Target, a bacterial VOC domain-containing protein: MGHPIPAGYHAITPHLVIKGAAEAIEFYKRAFGAEEVCRMPFPAEDGGVKIGHAELQIGDSRLFLADEFPSYGSVGPEGSSPVTIHLYVTDADATFDRAVEAGATVKMPLEDAFWGDRYGKLVDPFGHHWSIAEHLEDLTPE

Starting design, a 63-residue minibinder: QFFYFESYEEMREEALKLIDELEKKKKDKTILEILKELREMVEKGPSEVDLGYLYFFLVILAQ

Computed backbone of the complex, before any changes:
């Protein structure tokens, strides 16, 4: 308490830029059980309204996101992404199925991996990459 | 430029003042609706993190 890291946050918080952030919030709610903490509007470069900053809660962690603002050099992924967000969940099958049903594309099918996790990879409809995992057992050194 | 606030309430008060100034200067209906929404958020007592982002956006709008 009284720490430099605010309550409810951890040392790392992903901060995504997404084309269509409002739609992405709905996808993350359906797929990952995200809860919306806040959503701040900001003027679009074309005169409309975009999301300047939004904050979701997924499990014990926060996820920040915003719409693209290309004139400020802020753009989302196009075709590929150098980052994968690894999400541990209590039920990998249910989460993986909900994400695909909500529109994610399977990149690696969910399977029991040799390191003790049930693991799979997805690309969300906005081009961001996710790995979904459930830790099934701790492997002993022996 | 960097702005330094010594307290949460100081930053919150400055945010409200900047919203007041912007509402007097801005004519665009969309921007005025955004400012109305931002004012409501400030009045609800947002977290320090949220208030910081909100204040930063107000400074950008004032440019």
């Amino acid at each position: 308490m009284g720490h430099p890291i605010p309550a409810g946050y951890h040392a790392i918080t992903p901060h995504l830029v997404i084309k269509g952030a409002a739609e992405a919030i709905e996808f993350y709610k359906r797929a990952f059980g995200a809860e919306e903490v806040c959503r701040m509007p900001f003027p679009a470069e074309d005169g409309g309204v975009k999301i300047g900053h939004a904050e979701l809660q997924i499990g014990d962690s926060r996820l920040f996101l915003a719409d693209e603002f290309p004139s400020y050099g802020s753009v989302g992924p196009e075709g590929s992404s150098p980052v994968t967000i690894h999400l541990y969940v209590t039920d990998a099958d249910a989460t993986f199925d909900r994400a695909v049903e909500a529109g994610a594309t399977v990149k690696m099918p969910l399977e029991d991996a040799f390191w003790g996790d049930r693991y799979g990879k997805l690309v969300d409809p906005f081009g961001h990459h996710w790995s979904i995992a459930e830790h099934l057992e701790d492997l002993t050194p022996e | 430029q960097f702005f330094y606030f010594e307290s949460y309430e100081e930053m919150r008060e400055e945010a409200l003042k900047l919203i007041d100034e912007l509402e007097k200067k801005k004519k665009d209906k969309t921007i005025l609706e955004i400012l109305k929404e931002l004012r409501e958020m400030v009045e609800k007592g947002p977290s320090e993190v949220d208030l910081g982002y909100l204040y930063f956006f107000l400074v950008i709008l004032a440019q």

The site centered on a largely nonpolar target strand comprising Met40, Pro41, Phe42 and Pro43. Binder helix 2 lay mainly along target Pro41, while helix 3 covered target Met40 and Phe42 and reached toward His53, Glu55 and Tyr9. All structures and binding outcomes described here were computed, not measured. Every replacement was made in the binder, and each design was built on and compared with the incumbent, the best design up to that point.

The first design carried p.Leu38Tyr, in helix 2, where leucine had rested against target Pro41. The predicted consequence was greatly strengthened binding. Tyrosine kept that contact and added a hydrogen bond to the proline's backbone, which probably explained the gain, although binder Tyr53 lost touch with target Phe64. This design became the incumbent.

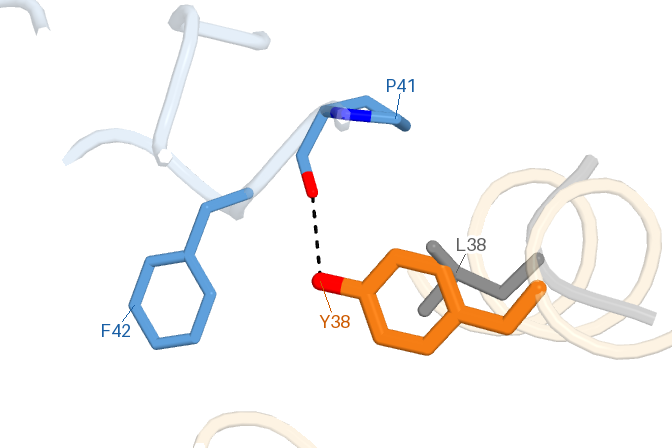
Binder p.Leu38Tyr beside target Pro41 and Phe42, with the old side chain gray, the new one orange and target residues blue. In every panel, a dashed line is a polar contact in that particular model; some don't hold up in repeat predictions, and the text doesn't count them.

In helix 3, p.Ile60Leu altered a side chain lying against target Phe42. It seemed to leave predicted affinity essentially intact. Leucine met the same ring, suggesting that either aliphatic shape sufficed, and the incumbent stayed.

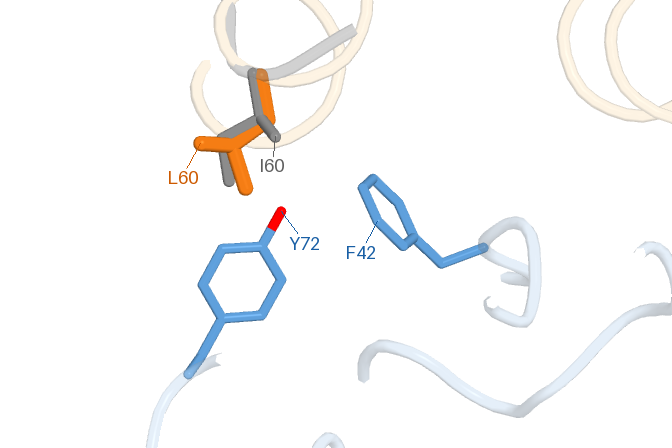
Binder p.Ile60Leu with target Phe42 and Tyr72.

Next came p.Glu37Asp + p.Asp50Asn + p.Tyr53Phe + p.Leu61Asp. On the target, the original residues had respectively contacted Pro41; Met40, near the like-charged Glu55; Met40 and His53; and Phe42 and Pro43. The set sharply reduced predicted binding and was dropped. Binder Asn50 hydrogen-bonded to target Glu55 and Phe53 broadened its contacts, but both new aspartates scarcely reached their partners. Short, charged side chains probably suited the nonpolar strand poorly.

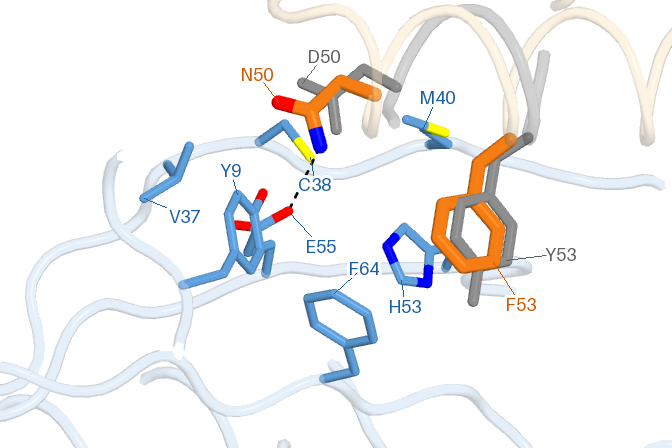
Binder p.Tyr53Phe + p.Asp50Asn with target Tyr9, Cys38, Met40, His53, Glu55 and Phe64.

Another design combined p.Glu37Asp + p.Val49Ala + p.Tyr53Met + p.Leu54Phe, at positions touching target Pro41, Tyr9, Met40 with His53, and Met40, respectively. The computed outcome for binding was a decline. Binder Met53 and Phe54 preserved their contacts, but Asp37 only grazed its partner, Ala49 disengaged and Met41 left target Met40. Thinner packing was the likely cost, and the set was not kept.

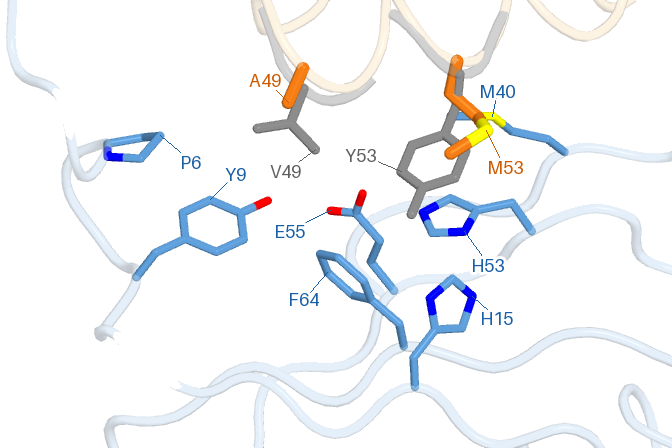
Binder p.Tyr53Met + p.Val49Ala with target Pro6, Tyr9, Met40 and His53.

In p.Gln1Ser + p.Phe2Pro + p.Ser47Asn + p.Asp50Gln, the first three positions were in loops with no lasting target contact, while Asp50 lay on target Met40 near Glu55. The consequence in the model was stronger binding. Binder Asn47 hydrogen-bonded to target Tyr9, and Gln50 lay against target Cys38 and Met40 while hydrogen-bonding to Glu55. Relief of charge repulsion and the new bonds plausibly helped, though their shares could not be separated. All four replacements were carried forward.

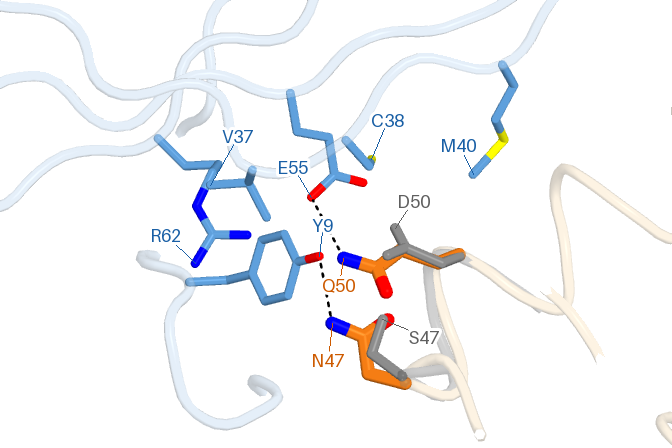
Binder p.Asp50Gln + p.Ser47Asn with target Tyr9, Cys38, Met40 and Glu55.

The following design was p.Ile31Val + p.Ile34Ala + p.Met41Arg + p.Glu48Arg. Binder Ile31 had touched target Pro43, Ile34 had spanned target Pro41 to Pro43 and Val49, Met41 had met target Met40, and Glu48 had brushed target Pro6. The combination seemed to diminish predicted affinity greatly and was discarded. Binder Val31 held its contact, but Ala34 gave up most of its packing and Arg48 made none. Arg41 traded target Met40 for Cys38 and a hydrogen bond to the Arg39 backbone, which apparently did not offset the lost nonpolar coverage.

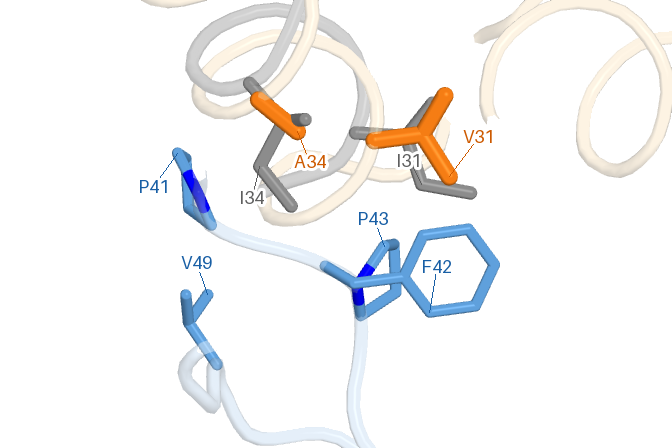
Binder p.Ile34Ala + p.Ile31Val with target Pro41, Phe42, Pro43 and Val49.

The replacement p.Ile60Leu, facing target Phe42, was then made in the updated incumbent. It left modelled binding about as it was. Leucine again took over the contact, and it was not adopted.

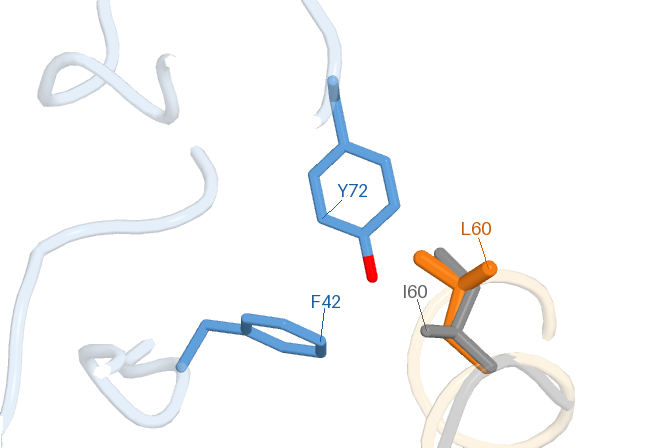
Binder p.Ile60Leu near target Phe42 and Tyr72.

With p.Asn47Met + p.Glu48Leu + p.Leu54Ile + p.Leu61Val, the affected contacts were, in order, the hydrogen bond to target Tyr9, a light touch on Pro6, packing on Met40, and packing on Phe42 and Pro43. The predicted outcome was a steep decline in binding. Binder Ile54 kept its partner, but Met47 met the tyrosine without a hydrogen bond, Leu48 and Val49 lost target Pro6, and Val61 fell short of target Phe42. These losses probably added up, and the incumbent remained.

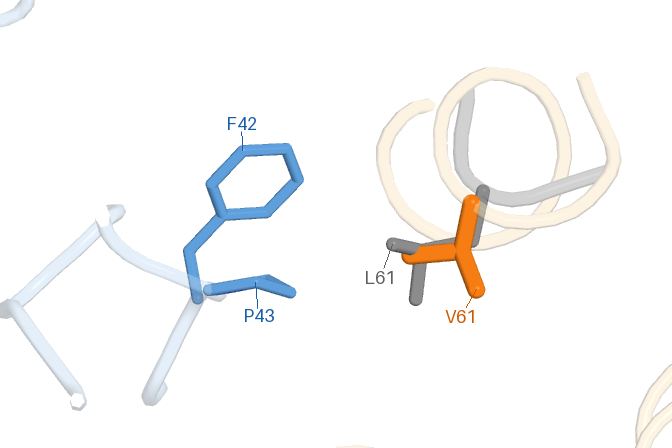
Binder p.Leu61Val with target Phe42 and Pro43.

In helix 1, p.Arg12Tyr changed a residue with no stable target contact. Predicted binding was roughly preserved. Tyrosine likewise stayed clear of the target, consistent with a position outside the interface, and it was not retained.

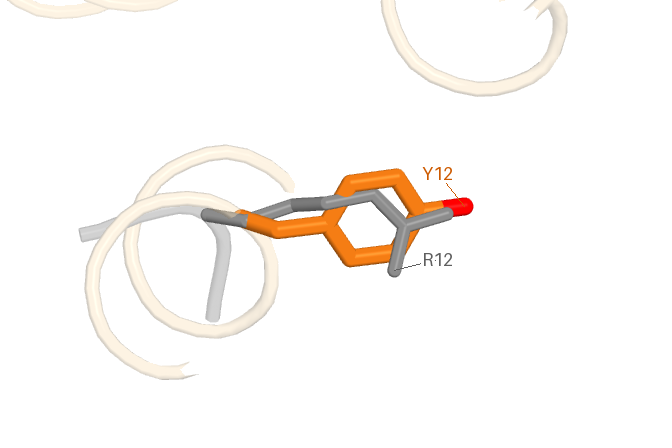
Binder p.Arg12Tyr, with no target residue close enough to be drawn.

In helix 3, p.Glu48Ser shortened a side chain that had just reached target Pro6. It seemed to diminish computed affinity, and glutamate was kept. Serine made no persistent contact, but so slight a loss did not fully explain the result.

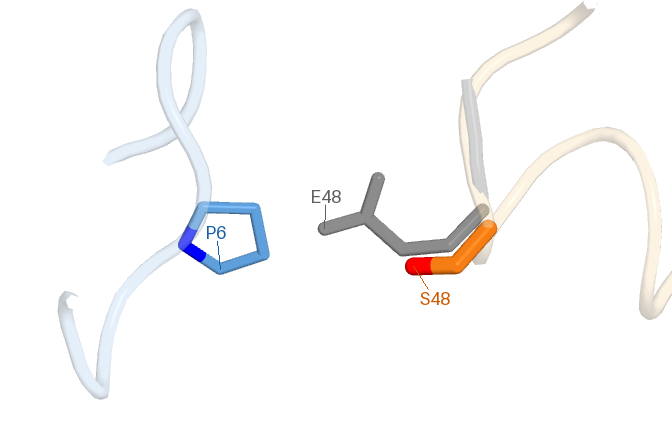
Binder p.Glu48Ser with target Pro6.

Of the positions in p.Tyr4Gly + p.Glu6Lys + p.Thr30Val + p.Gly52Glu, only Thr30 had touched the target, skimming Gly47, Gly48 and Val49. The set boosted predicted binding and became the incumbent. Binder Val30 skimmed the same residues, Lys6 brushed target Met1, Gly4 and Glu52 made no lasting contact, and Gln50 lost its hydrogen bond to target Glu55. These changes did not explain the gain, although the new model also placed binder Ser1, Met11 and Glu48 against target Met1.

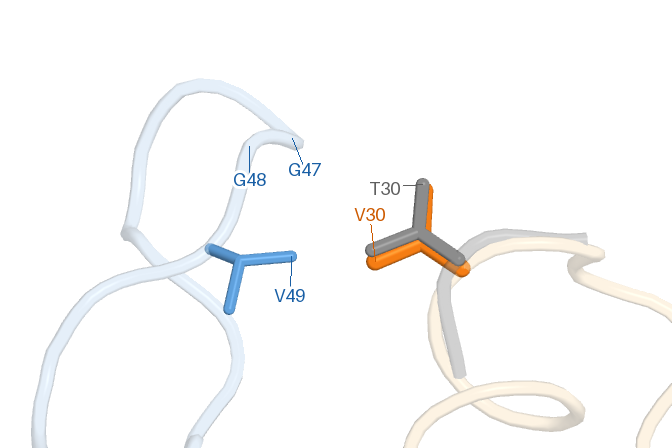
Binder p.Thr30Val with target Gly47, Gly48 and Val49.

The next design carried p.Ser1Gln + p.Gln50Ser + p.Glu52Gly + p.Phe57Ile. Binder Ser1 had contacted target Met1, Gln50 had covered target Cys38 and Met40, Glu52 had been free, and Phe57 had lain across target Met40, Phe42, Gly52 and His53. The outcome was a large decline in modelled binding, and the set was dropped. Binder Ser50 hydrogen-bonded to target Glu55 but surrendered its packing, while Gln1, Asn47 and Ile57 lost target Met1, Tyr9 and His53, respectively. Smaller side chains probably covered the site less well.

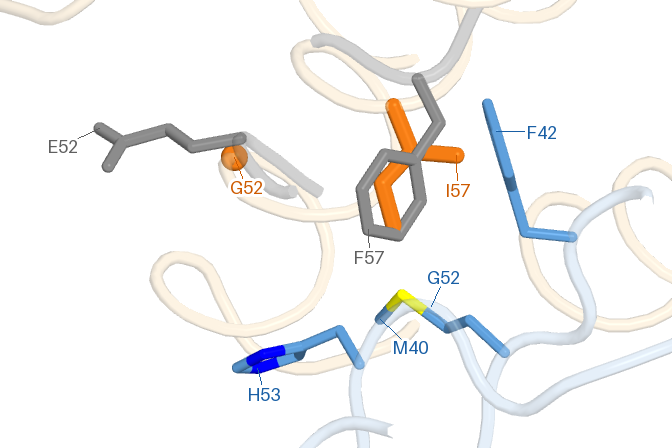
Binder p.Phe57Ile + p.Glu52Gly with target Met40, Phe42, Gly52 and His53.

In p.Ile34Val + p.Glu37Gln + p.Met41Trp + p.Tyr53Gln, the first two positions had shared target Pro41, with Ile34 extending to target Phe42, Pro43 and Val49. The others had shared target Met40, with Tyr53 also on target His53. The predicted consequence was much weaker binding, so the incumbent stood. Binder Gln37 and Gln53 kept their partners, but Val34 lost target Phe42 and Val49. Trp41 added target Cys38 while binder Leu54 left target Met40, possibly through crowding.

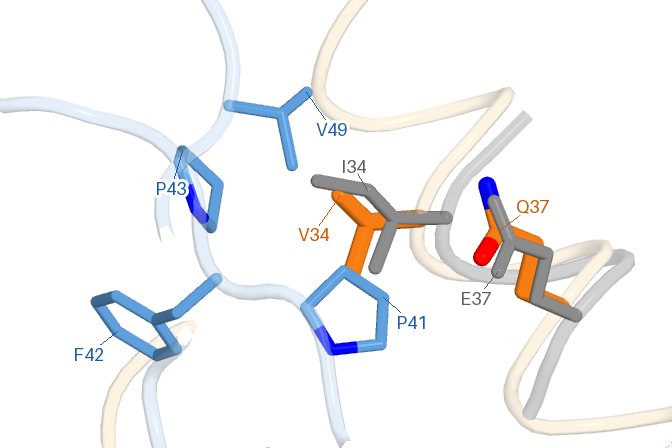
Binder p.Ile34Val + p.Glu37Gln with target Pro41, Phe42, Pro43 and Val49.

Then came p.Val30Ile + p.Tyr38Phe + p.Asn47Ser + p.Gln50Ala. Binder Val30 had skimmed target Gly47 to Val49, Tyr38 and Asn47 had hydrogen-bonded to target Pro41 and Tyr9, and Gln50 had rested on target Cys38 and Met40. The set seemed to lower predicted affinity and was not kept. Binder Ile30 settled on target Gly48 and Phe38 still met the proline, but both hydrogen bonds vanished and Ala50 made only glancing contact. This was consistent with a useful role for the tyrosine hydroxyl, without isolating it.

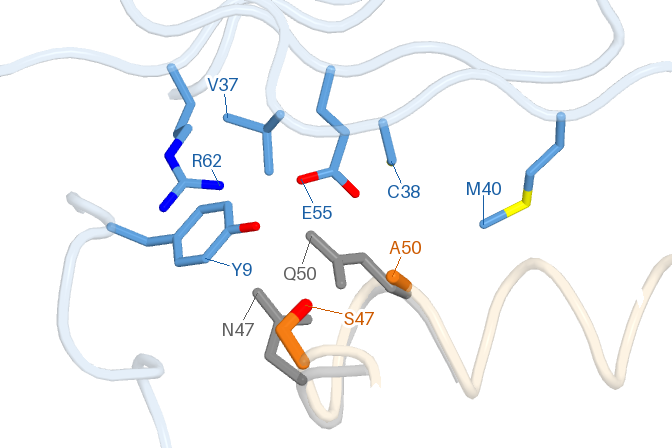
Binder p.Gln50Ala + p.Asn47Ser with target Tyr9, Cys38, Met40 and Glu55.

In p.Lys6Asp + p.Glu37Leu + p.Glu48Met + p.Phe57Ile, binder Lys6 and Glu48 had reached target Met1, Glu37 had met target Pro41, and Phe57 had spanned target Met40, Phe42, Gly52 and His53. The combination reduced computed binding and was set aside. Binder Ile57 kept those partners, and Tyr53 gained a hydrogen bond to target His15. However, Asp6 and Met48 disengaged, Leu37 hardly met the proline, and Gln50 and Tyr53 left target Met40, losses that probably outweighed the gains.

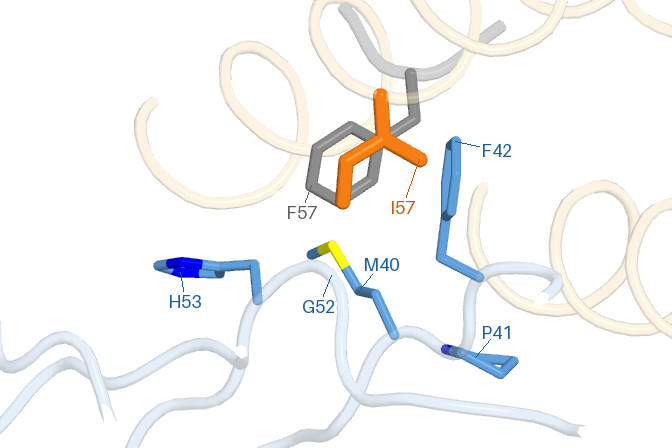
Binder p.Phe57Ile with target Met40, Phe42, Gly52 and His53.

The replacement p.Ile60Leu, at the contact with target Phe42, was also made in this incumbent. The predicted outcome for binding was no appreciable change. Leucine reproduced the packing, and isoleucine stayed.

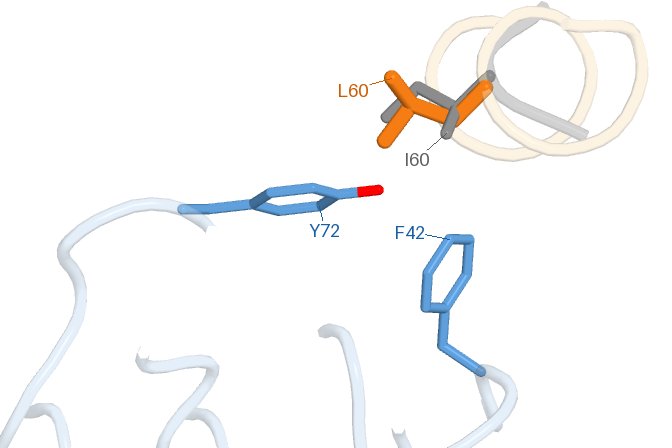
Binder p.Ile60Leu alongside target Phe42 and Tyr72.

A further design combined p.Ile34Leu + p.Met41Phe + p.Phe57Tyr + p.Ile60Leu. Binder Ile34 had covered target Pro41 to Pro43 and Val49, Met41 had touched target Met40, Phe57 had spanned target Met40, Phe42, Gly52 and His53, and Ile60 had met target Phe42. The consequence was greatly weakened binding in the model, and the set was discarded. Binder Tyr57 hydrogen-bonded to the target Gly52 backbone and Phe41 added target Cys38, but Leu34, Glu37 and Leu54 lost target Val49, Pro41 and Met40, respectively. Because Leu60 alone had been neutral, disturbed packing from the other replacements was the likelier cause.

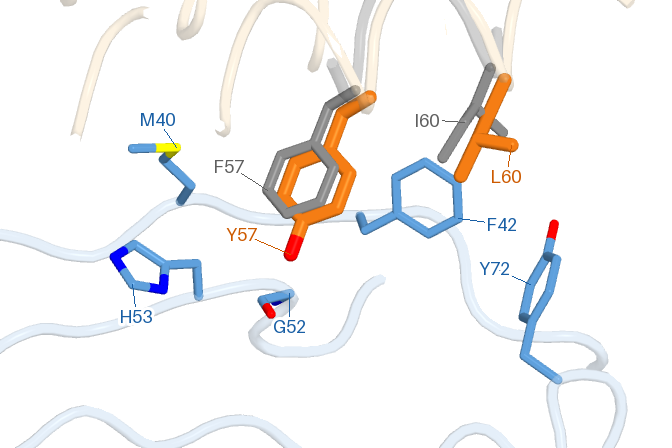
Binder p.Phe57Tyr + p.Ile60Leu with target Met40, Phe42, Gly52, His53 and Tyr72.

The best design overall carried p.Gln1Ser + p.Phe2Pro + p.Tyr4Gly + p.Glu6Lys + p.Thr30Val + p.Leu38Tyr + p.Ser47Asn + p.Asp50Gln + p.Gly52Glu. It was predicted to bind far better than the start, with a confidently modelled interface.

Final design: SPFGFKSYEEMREEALKLIDELEKKKKDKVILEILKEYREMVEKGPNEVQLEYLYFFLVILAQ

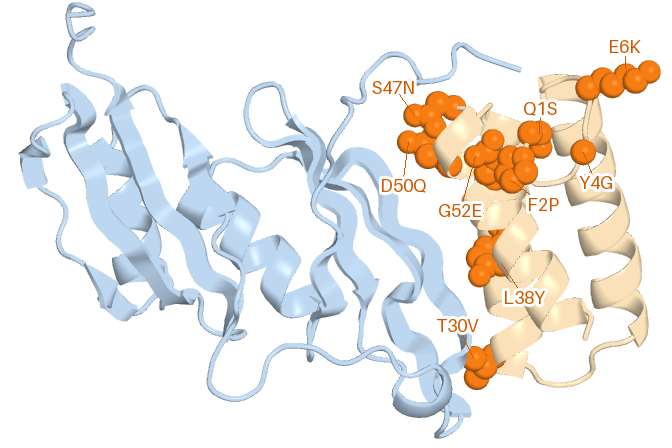
The final complex, with the target pale blue, the binder pale orange and side chains that differ from the start as orange spheres.

The predictions favored close nonpolar coverage of target Met40 to Pro43, supplied by binder Ile34, Met41, Tyr53, Leu54, Phe57, Leu61 and either isoleucine or leucine at position 60. Against target Pro41, they favored Glu37 and especially Tyr38, which both packed and bonded to the backbone. At the margin, they favored binder Asn47 and Val49 by target Tyr9, Glu48 rather than serine, and the long, neutral Gln50 near target Glu55. They disfavored designs with shorter side chains at binder positions 34, 37 or 61, arginine or an aromatic at 41, or substitutes for Phe57, although these were only tried in combination. Added hydrogen bonds generally did not rescue predicted binding when packing on the central strand was lost.